Reading a nanobody's interface with a HIT family protein

The starting design is a 112-residue nanobody that sits against the helices and loops of a HIT family protein from Bdellovibrionota.

Target: MNCPLCERSKNTAEGKYPFLIHEFKNSYLYLGEHQYYQGYCVLVTKDHYREMTDVPSPKREELFQEMMRAHEVIQKVFQPKKMNMCSLGNVVDHVHWHFFPRYESDPNFKNPPWLQMQHFDSAKVSPEKRDELIEILKNAFSSK

Starting binder: EVQLVESGGGLVQAGGSLRLSCVASGIGANLPGMAWYRQPPGNERDWVATIIFELIRYADSVKGRFTVSRDNAKNTLYLQMNSLEPEDTATYYCWDYKRPIWGQGTLVTVSS

The predicted pose of the binder on its target:
Amino acid sequence: MNCPLCERSKNTAEGKYPFLIHEFKNSYLYLGEHQYYQGYCVLVTKDHYREMTDVPSPKREELFQEMMRAHEVIQKVFQPKKMNMCSLGNVVDHVHWHFFPRYESDPNFKNPPWLQMQHFDSAKVSPEKRDELIEILKNAFSSK
Amino acid sequence: EVQLVESGGGLVQAGGSLRLSCVASGIGANLPGMAWYRQPPGNERDWVATIIFELIRYADSVKGRFTVSRDNAKNTLYLQMNSLEPEDTATYYCWDYKRPIWGQGTLVTVSS
Repeated sequence: MNCPLCERSKNTAEGKYPFLIHEFKNSYLYLGEHQYYQGYCVLVTKDHYREMTDVPSPKREELFQEMMRAHEVIQKVFQPKKMNMCSLGNVVDHVHWHFFPRYESDPNFKNPPWLQMQHFDSAKVSPEKRDELIEILKNAFSSK
Repeated sequence: EVQLVESGGGLVQAGGSLRLSCVASGIGANLPGMAWYRQPPGNERDWVATIIFELIRYADSVKGRFTVSRDNAKNTLYLQMNSLEPEDTATYYCWDYKRPIWGQGTLVTVSS
């Protein structure tokens, strides 16, 4: 039972994880810790499920709407050429989605974002930029 | 309280250029996220350009013709508009993502 995303959800509830953008009914939306692709976010289900098909109705349908809302807000703010949205979970099997805004100026724009992952550690966001990006995204959830 | 004031609009012939300014007054200096929108006569506001930190984005209809920039020392956002076309006729507004407020706008009229 040593799930890092369960631990993150616990720390979020206690105010100990400073990347929270928005709390949905069934999930948390976080700013990604690296910003190699500016606007990178992660949506994590509050409860631990290995697969989306393990989630009972109506929560499954509610999570889909939460995921679509996160997609809309990130897209509206960062105006990417394309959103890459992935739900993998091979390393951490707690259901989550990555949202990578992609820009035509990106190196290897036509390739999946993971081909550049060797650069992610060097693109960790500063606390100052983190807080500004989070505020921008929080305000976008408050507007239509 | 922060206010946004756009200026630099006017009447210009097709193919011409204008430079718009948006001055933010009040508590300022740090403008991490700003945008330009435009409202053609009788239509809704359309997104034109966004600048967030180093990220700069343009609507397809203006890409290559318009350039956004900012001067943080002057709390000013700029929009350089080149190769203007009649369909660029609109009232242009700046917008602050961090404090979601609008300015009065500045009218640009492009005649054929």

Numbering runs sequentially along each chain, without an antibody scheme. The binder's CDR2 loop lies across target Q38, V77, F78 and Y103 and reaches the helix bearing K129 and E132. CDR1 also meets E132, while CDR3 follows that helix to N139. All structures and binding effects here are computed predictions, not measurements.

Each variant is built on the incumbent, the best design so far. Swapped residues always belong to the binder, and the partners they touch belong to the target.

1. I52 packs against target V77 and F78 and makes a backbone hydrogen bond to Q38. Is the I52→W variant a stronger binder than the incumbent? Result: No, it is predicted to be far weaker. No reliable pose emerges; tryptophan may be too bulky for this spot.

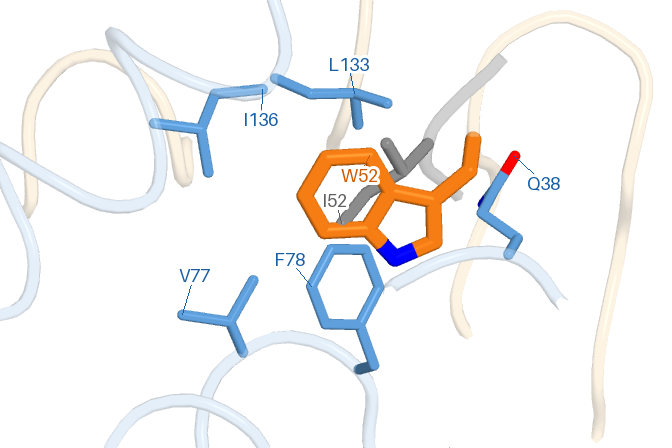
I52→W, with the old side chain gray, the new one orange, and target Q38, V77, F78, L133 and I136 blue. Here and below, any dashes link polar atoms that lie close in one sampled model; a bond that most other predictions lack is treated as absent in the text.

2. A29, in CDR1, makes no lasting target contact. Would A29→P be preferred for engaging the target? Result: No, neither is predicted to bind better. Proline also stays out of contact, which probably explains the tie.

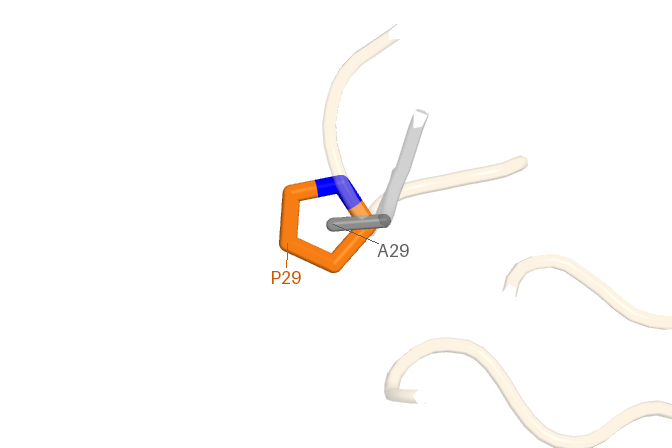
A29→P, with no target residue near enough to draw.

3. N30 hydrogen-bonds to target E132, and L55 rests on F78 and Y103. Would N30→V + L55→K be a step backward? Result: Yes, predicted binding worsens. V30 loses the bond, and K55 leaves both aromatic rings for Q38. Either loss could be responsible.

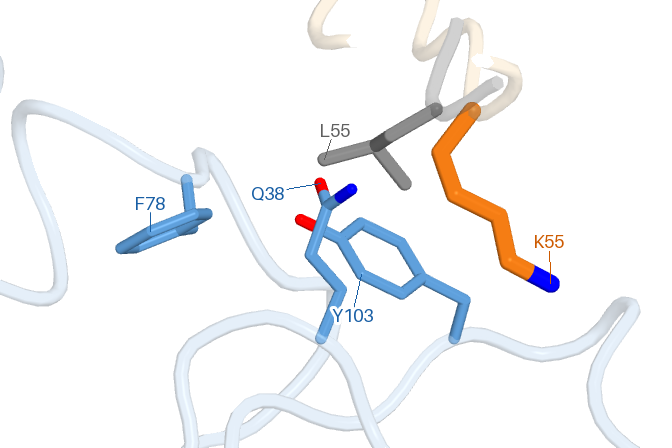
L55→K beside target Q38, F78 and Y103.

4. F53, in CDR2, lies against target K129, E132 and L133. Can F53→I be regarded as beneficial? Result: No, it is predicted to be detrimental. I53 keeps K129 and L133 but misses E132, while binder W95 and P100 pick up target S143. The shorter side chain probably covers too little of the helix.

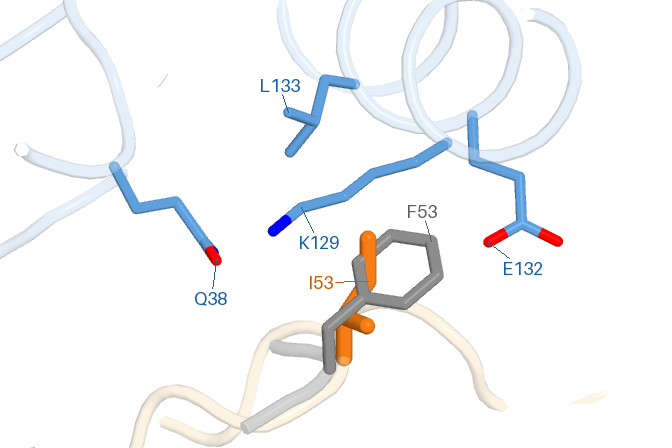
F53→I beside target Q38, K129, E132 and L133.

5. T50, in CDR2, only grazes target V77 and Q79. Does T50→A make a stronger binder? Result: No, modelled binding is weaker. Alanine has no steady contact, suggesting that even a light touch here is useful.

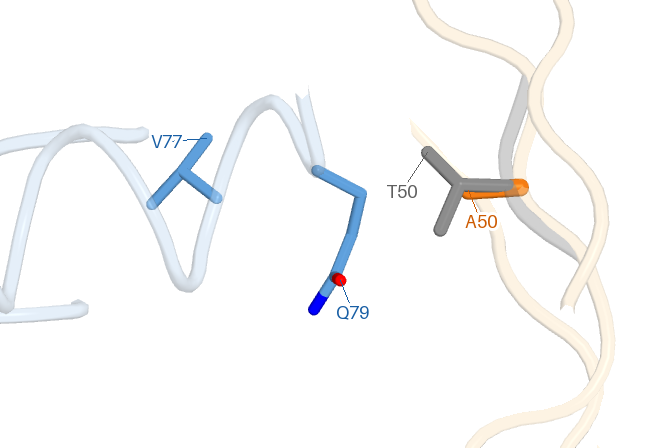
T50→A near target V77 and Q79.

6. F53 covers the target helix, while R57 bonds to Q79's backbone, leans on Q79 and Y103, and forms a salt bridge with E104. Would F53→Y + R57→N be preferred? Result: No, the incumbent is predicted to bind better. Y53 loses L133, and N57 makes only hydrogen bonds to the F78 and Q79 backbone. Binder D60 pairs with target K81 but nears the like-charged E104. Lost packing and altered charge pairing may both contribute.

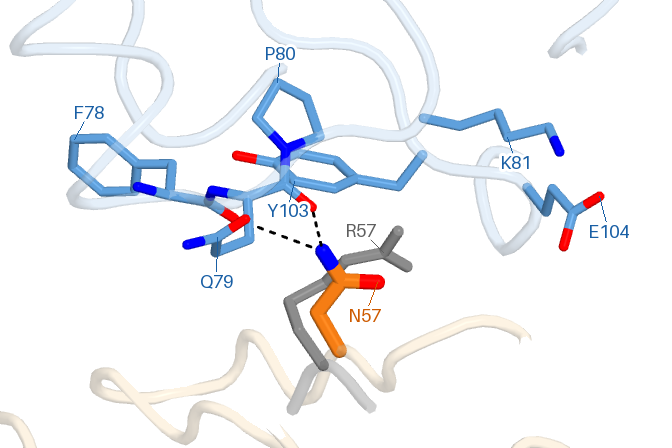
R57→N near target F78, Q79, Y103 and E104.

7. I52 and L55 share target F78, with V77 and Y103 as further partners. Would I52→G + L55→S be a step backward? Result: Yes, computed binding worsens sharply. The variant has no dependable pose, plausibly because so much hydrophobic surface disappears at once.

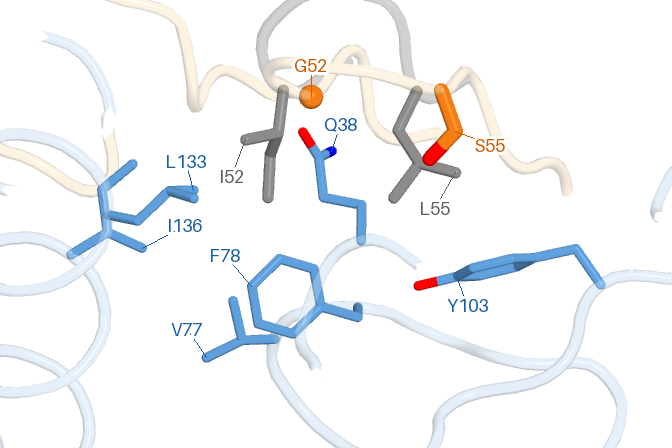
I52→G + L55→S laid onto the incumbent's pose, near target Q38, V77, F78 and Y103.

8. The same two residues, resting on target V77, F78 and Y103, now become aromatic. Is I52→F + L55→W beneficial? Result: No, it is predicted to be highly detrimental. The binder cannot be placed with confidence. The rings may crowd the site, suggesting that shape matters as well as hydrophobicity.

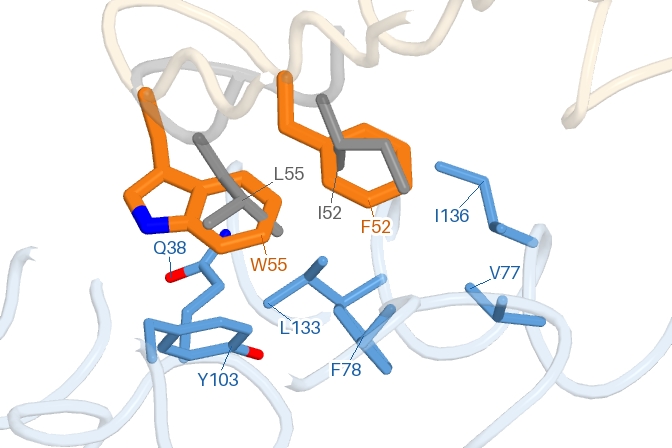
I52→F + L55→W near target Q38, V77, F78 and Y103.

9. P100, in CDR3, just brushes target N139. Is the P100→A variant a stronger binder? Result: Yes, it is predicted to be stronger and becomes the incumbent. A100 still only brushes N139, while binder P32 and I52 lose their packing against E132 and V77, respectively. The contacts do not explain the gain.

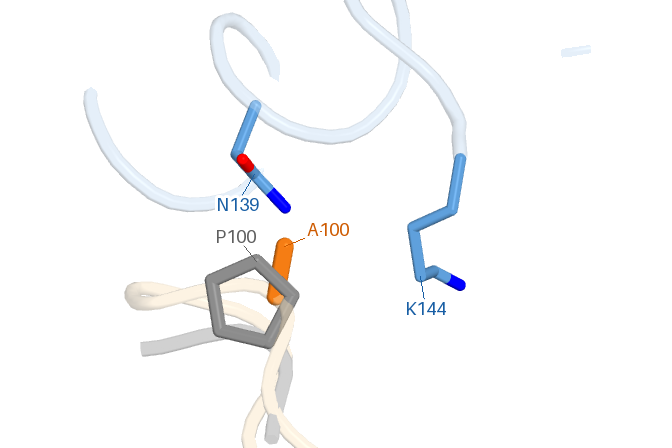
P100→A near target N139 and K144.

10. P32, in CDR1, now skims target E132, and I52 holds F78 and Q38. Would P32→R + I52→P be preferred? Result: No, the incumbent is expected to bind far better. No convincing pose forms. Proline lacks a backbone NH and might disrupt the bond to Q38, although arginine could share the blame.

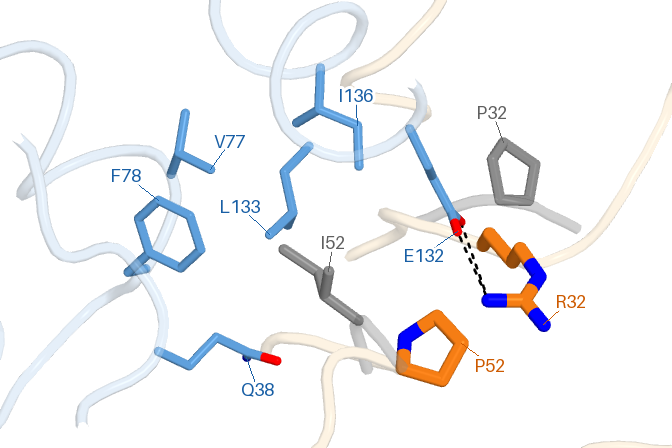
P32→R + I52→P near target Q38, V77, F78 and E132.

11. F53 still spans target K129, E132 and L133. Would F53→Q be a step backward? Result: No, the prediction is more like standing still, and the incumbent stays. Q53 packs against K129 and L133 and hydrogen-bonds to Q38, E132 and the K129 backbone, while binder K98 lets go of E132. The new polar bonds apparently offset the losses.

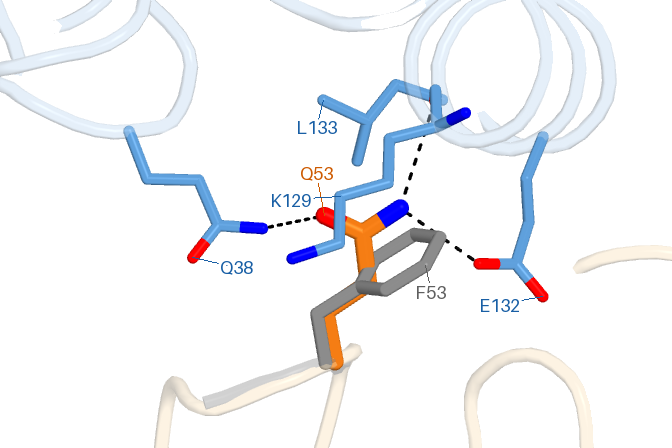
F53→Q beside target Q38, K129, E132 and L133.

12. With F53's ring on that same stretch of helix, can F53→G be regarded as beneficial? Result: No, the predicted harm is large. G53 scarcely reaches K129, and binder E54 and K98 lose their salt bridges to K129 and E132. A side chain here seems to support neighbouring contacts too.

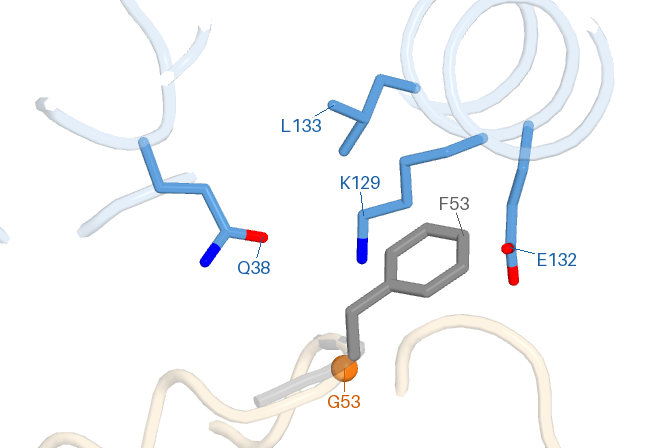
F53→G beside target Q38, K129, E132 and L133.

13. K98, in CDR3, lies along target E132 and E135 and forms a salt bridge with E132. Does K98→Y make a stronger binder? Result: Yes, modelled binding is stronger, and the swap is kept. Y98 retains both packing partners and adds I136 and a backbone hydrogen bond to N139. Binder N30 and P32 regain E132, and I52 regains V77. Broader packing probably outweighs the lost salt bridge.

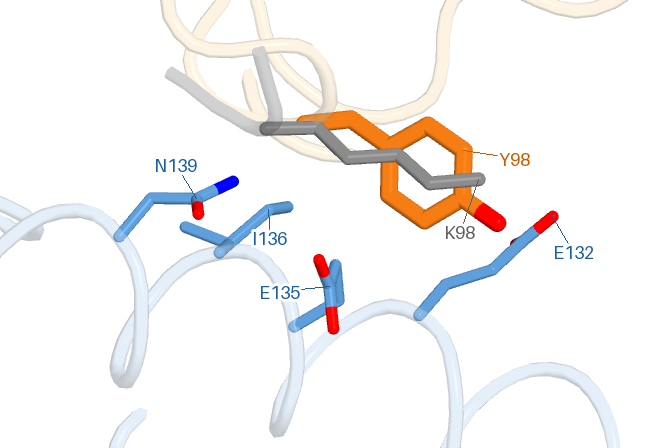
K98→Y beside target E132, E135, I136 and N139.

14. R57 engages target Q79, Y103 and E104, while Y98 covers E132, E135 and I136. Would R57→Q + Y98→K be preferred? Result: No, the incumbent is predicted to bind better. Q57 keeps Q79 and Y103 but loses the E104 salt bridge, and K98 gives up I136 and N139. Undoing the tyrosine could alone explain the decline, so glutamine's share is unclear.

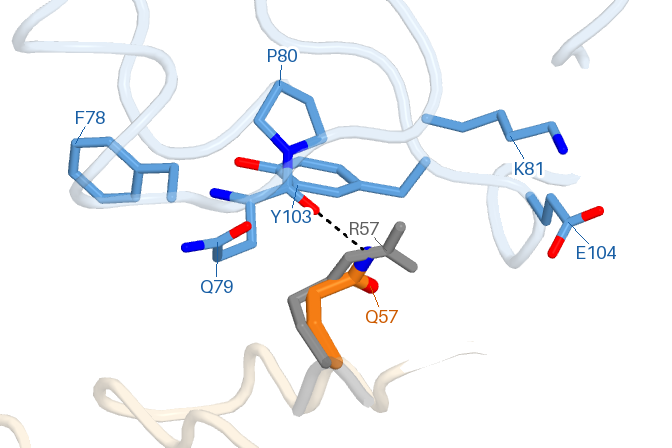
R57→Q near target Q79, Y103 and E104.

15. P32 rests on target E132, and T50 lightly touches V77 and Q79. Would P32→I + T50→Q be a step backward? Result: No, it is a predicted step forward, and both swaps join the incumbent. I32 keeps E132, while Q50 bonds to V77's backbone and packs against Q79. Binder L55 shifts from F78 to Q38, and N30 loses its bond. Glutamine's longer reach is a plausible cause, though neither swap is tested alone.

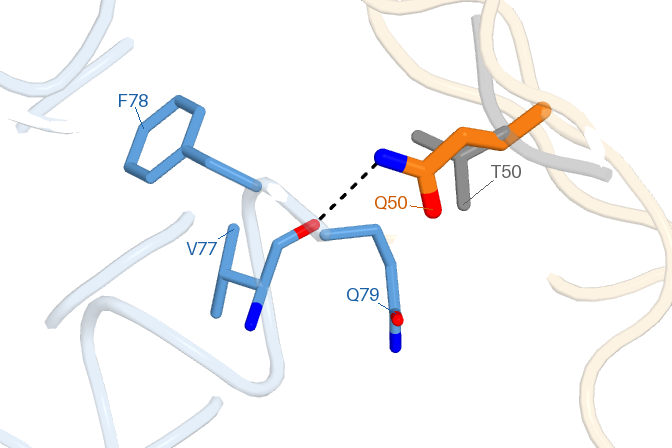
T50→Q beside target V77, F78 and Q79.

16. I32 touches target E132, and E54, in CDR2, pairs with K129. Can I32→P + E54→D be regarded as beneficial? Result: No, it is computed to be inconsequential, so the incumbent stays. P32 still meets E132, but the shorter D54 loses K129. Unless the swaps offset each other, neither isoleucine nor this salt bridge seems essential.

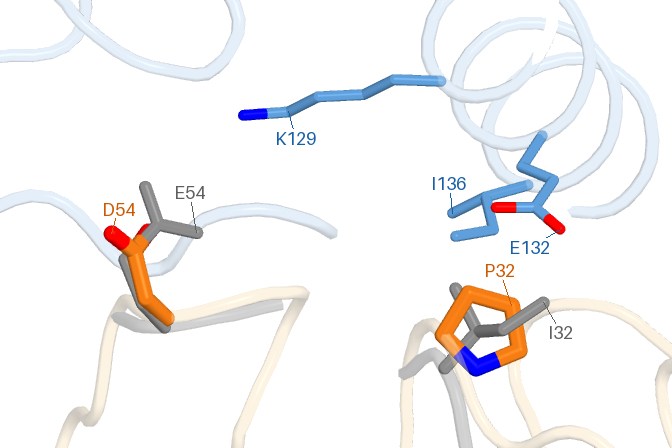
I32→P + E54→D near target K129, E132 and I136.

17. R57 now lies across target Q79, P80 and Y103 and still pairs with E104. Is the R57→H variant a stronger binder? Result: No, it is predicted to be weaker. H57 bonds to the F78 and Q79 backbone and keeps Y103, but loses P80 and E104. Histidine is shorter and mostly neutral, and a new salt bridge from binder D60 to target K81 apparently cannot compensate.

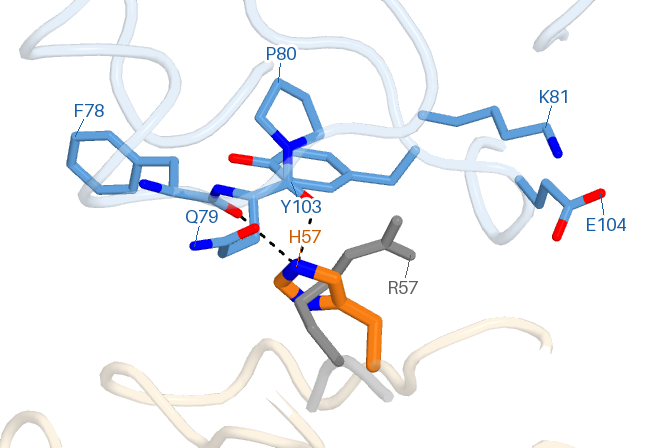
R57→H near target F78, Q79, P80, Y103 and E104.

18. Y98 presses against target E132, E135 and I136. Would Y98→D be preferred? Result: No, the incumbent is expected to bind far better. D98 keeps the backbone bond to N139 but loses the packing and puts a negative charge beside E132. Repulsion probably compounds the lost surface.

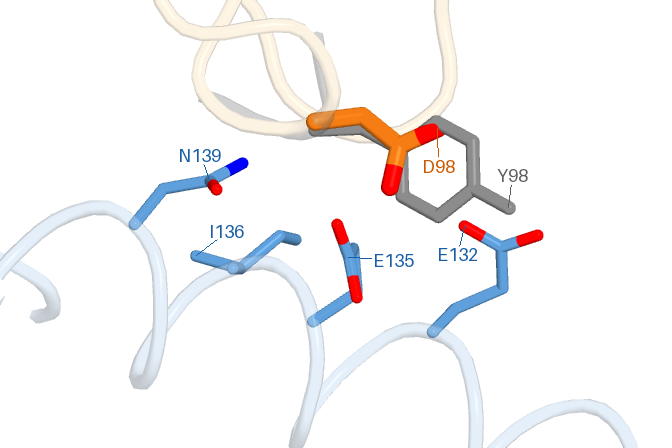
Y98→D beside target E132, E135, I136 and N139.

The best design overall carries P32→I + T50→Q + K98→Y + P100→A and is predicted to bind far better than the start.

Final binder: EVQLVESGGGLVQAGGSLRLSCVASGIGANLIGMAWYRQPPGNERDWVAQIIFELIRYADSVKGRFTVSRDNAKNTLYLQMNSLEPEDTATYYCWDYYRAIWGQGTLVTVSS

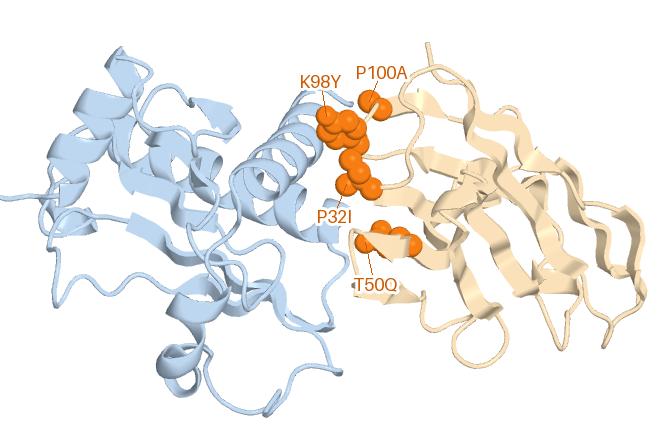
The final complex, with the target pale blue, the binder pale orange and the swapped side chains as orange spheres.

What does this target want? Along its K129–N139 helix, the predictions favor broad coverage: tyrosine at binder position 98, and phenylalanine or glutamine at 53, both of which reach target K129, E132 and L133. Around target V77–Q79, Y103 and E104, they favor isoleucine at binder 52 and a long, positive arginine at 57. Leucine at 55 and a hydrogen-bonding glutamine at 50 also look suitable, though that evidence comes from paired swaps. Alanine is favored over proline at 100, for no evident contact reason.

The predictions argue against tryptophan at 52, and every other variant altering that position also fares far worse. They likewise discourage trimming the side chains at 50, 53 or 57, or placing an acid at 98 beside the target's glutamates.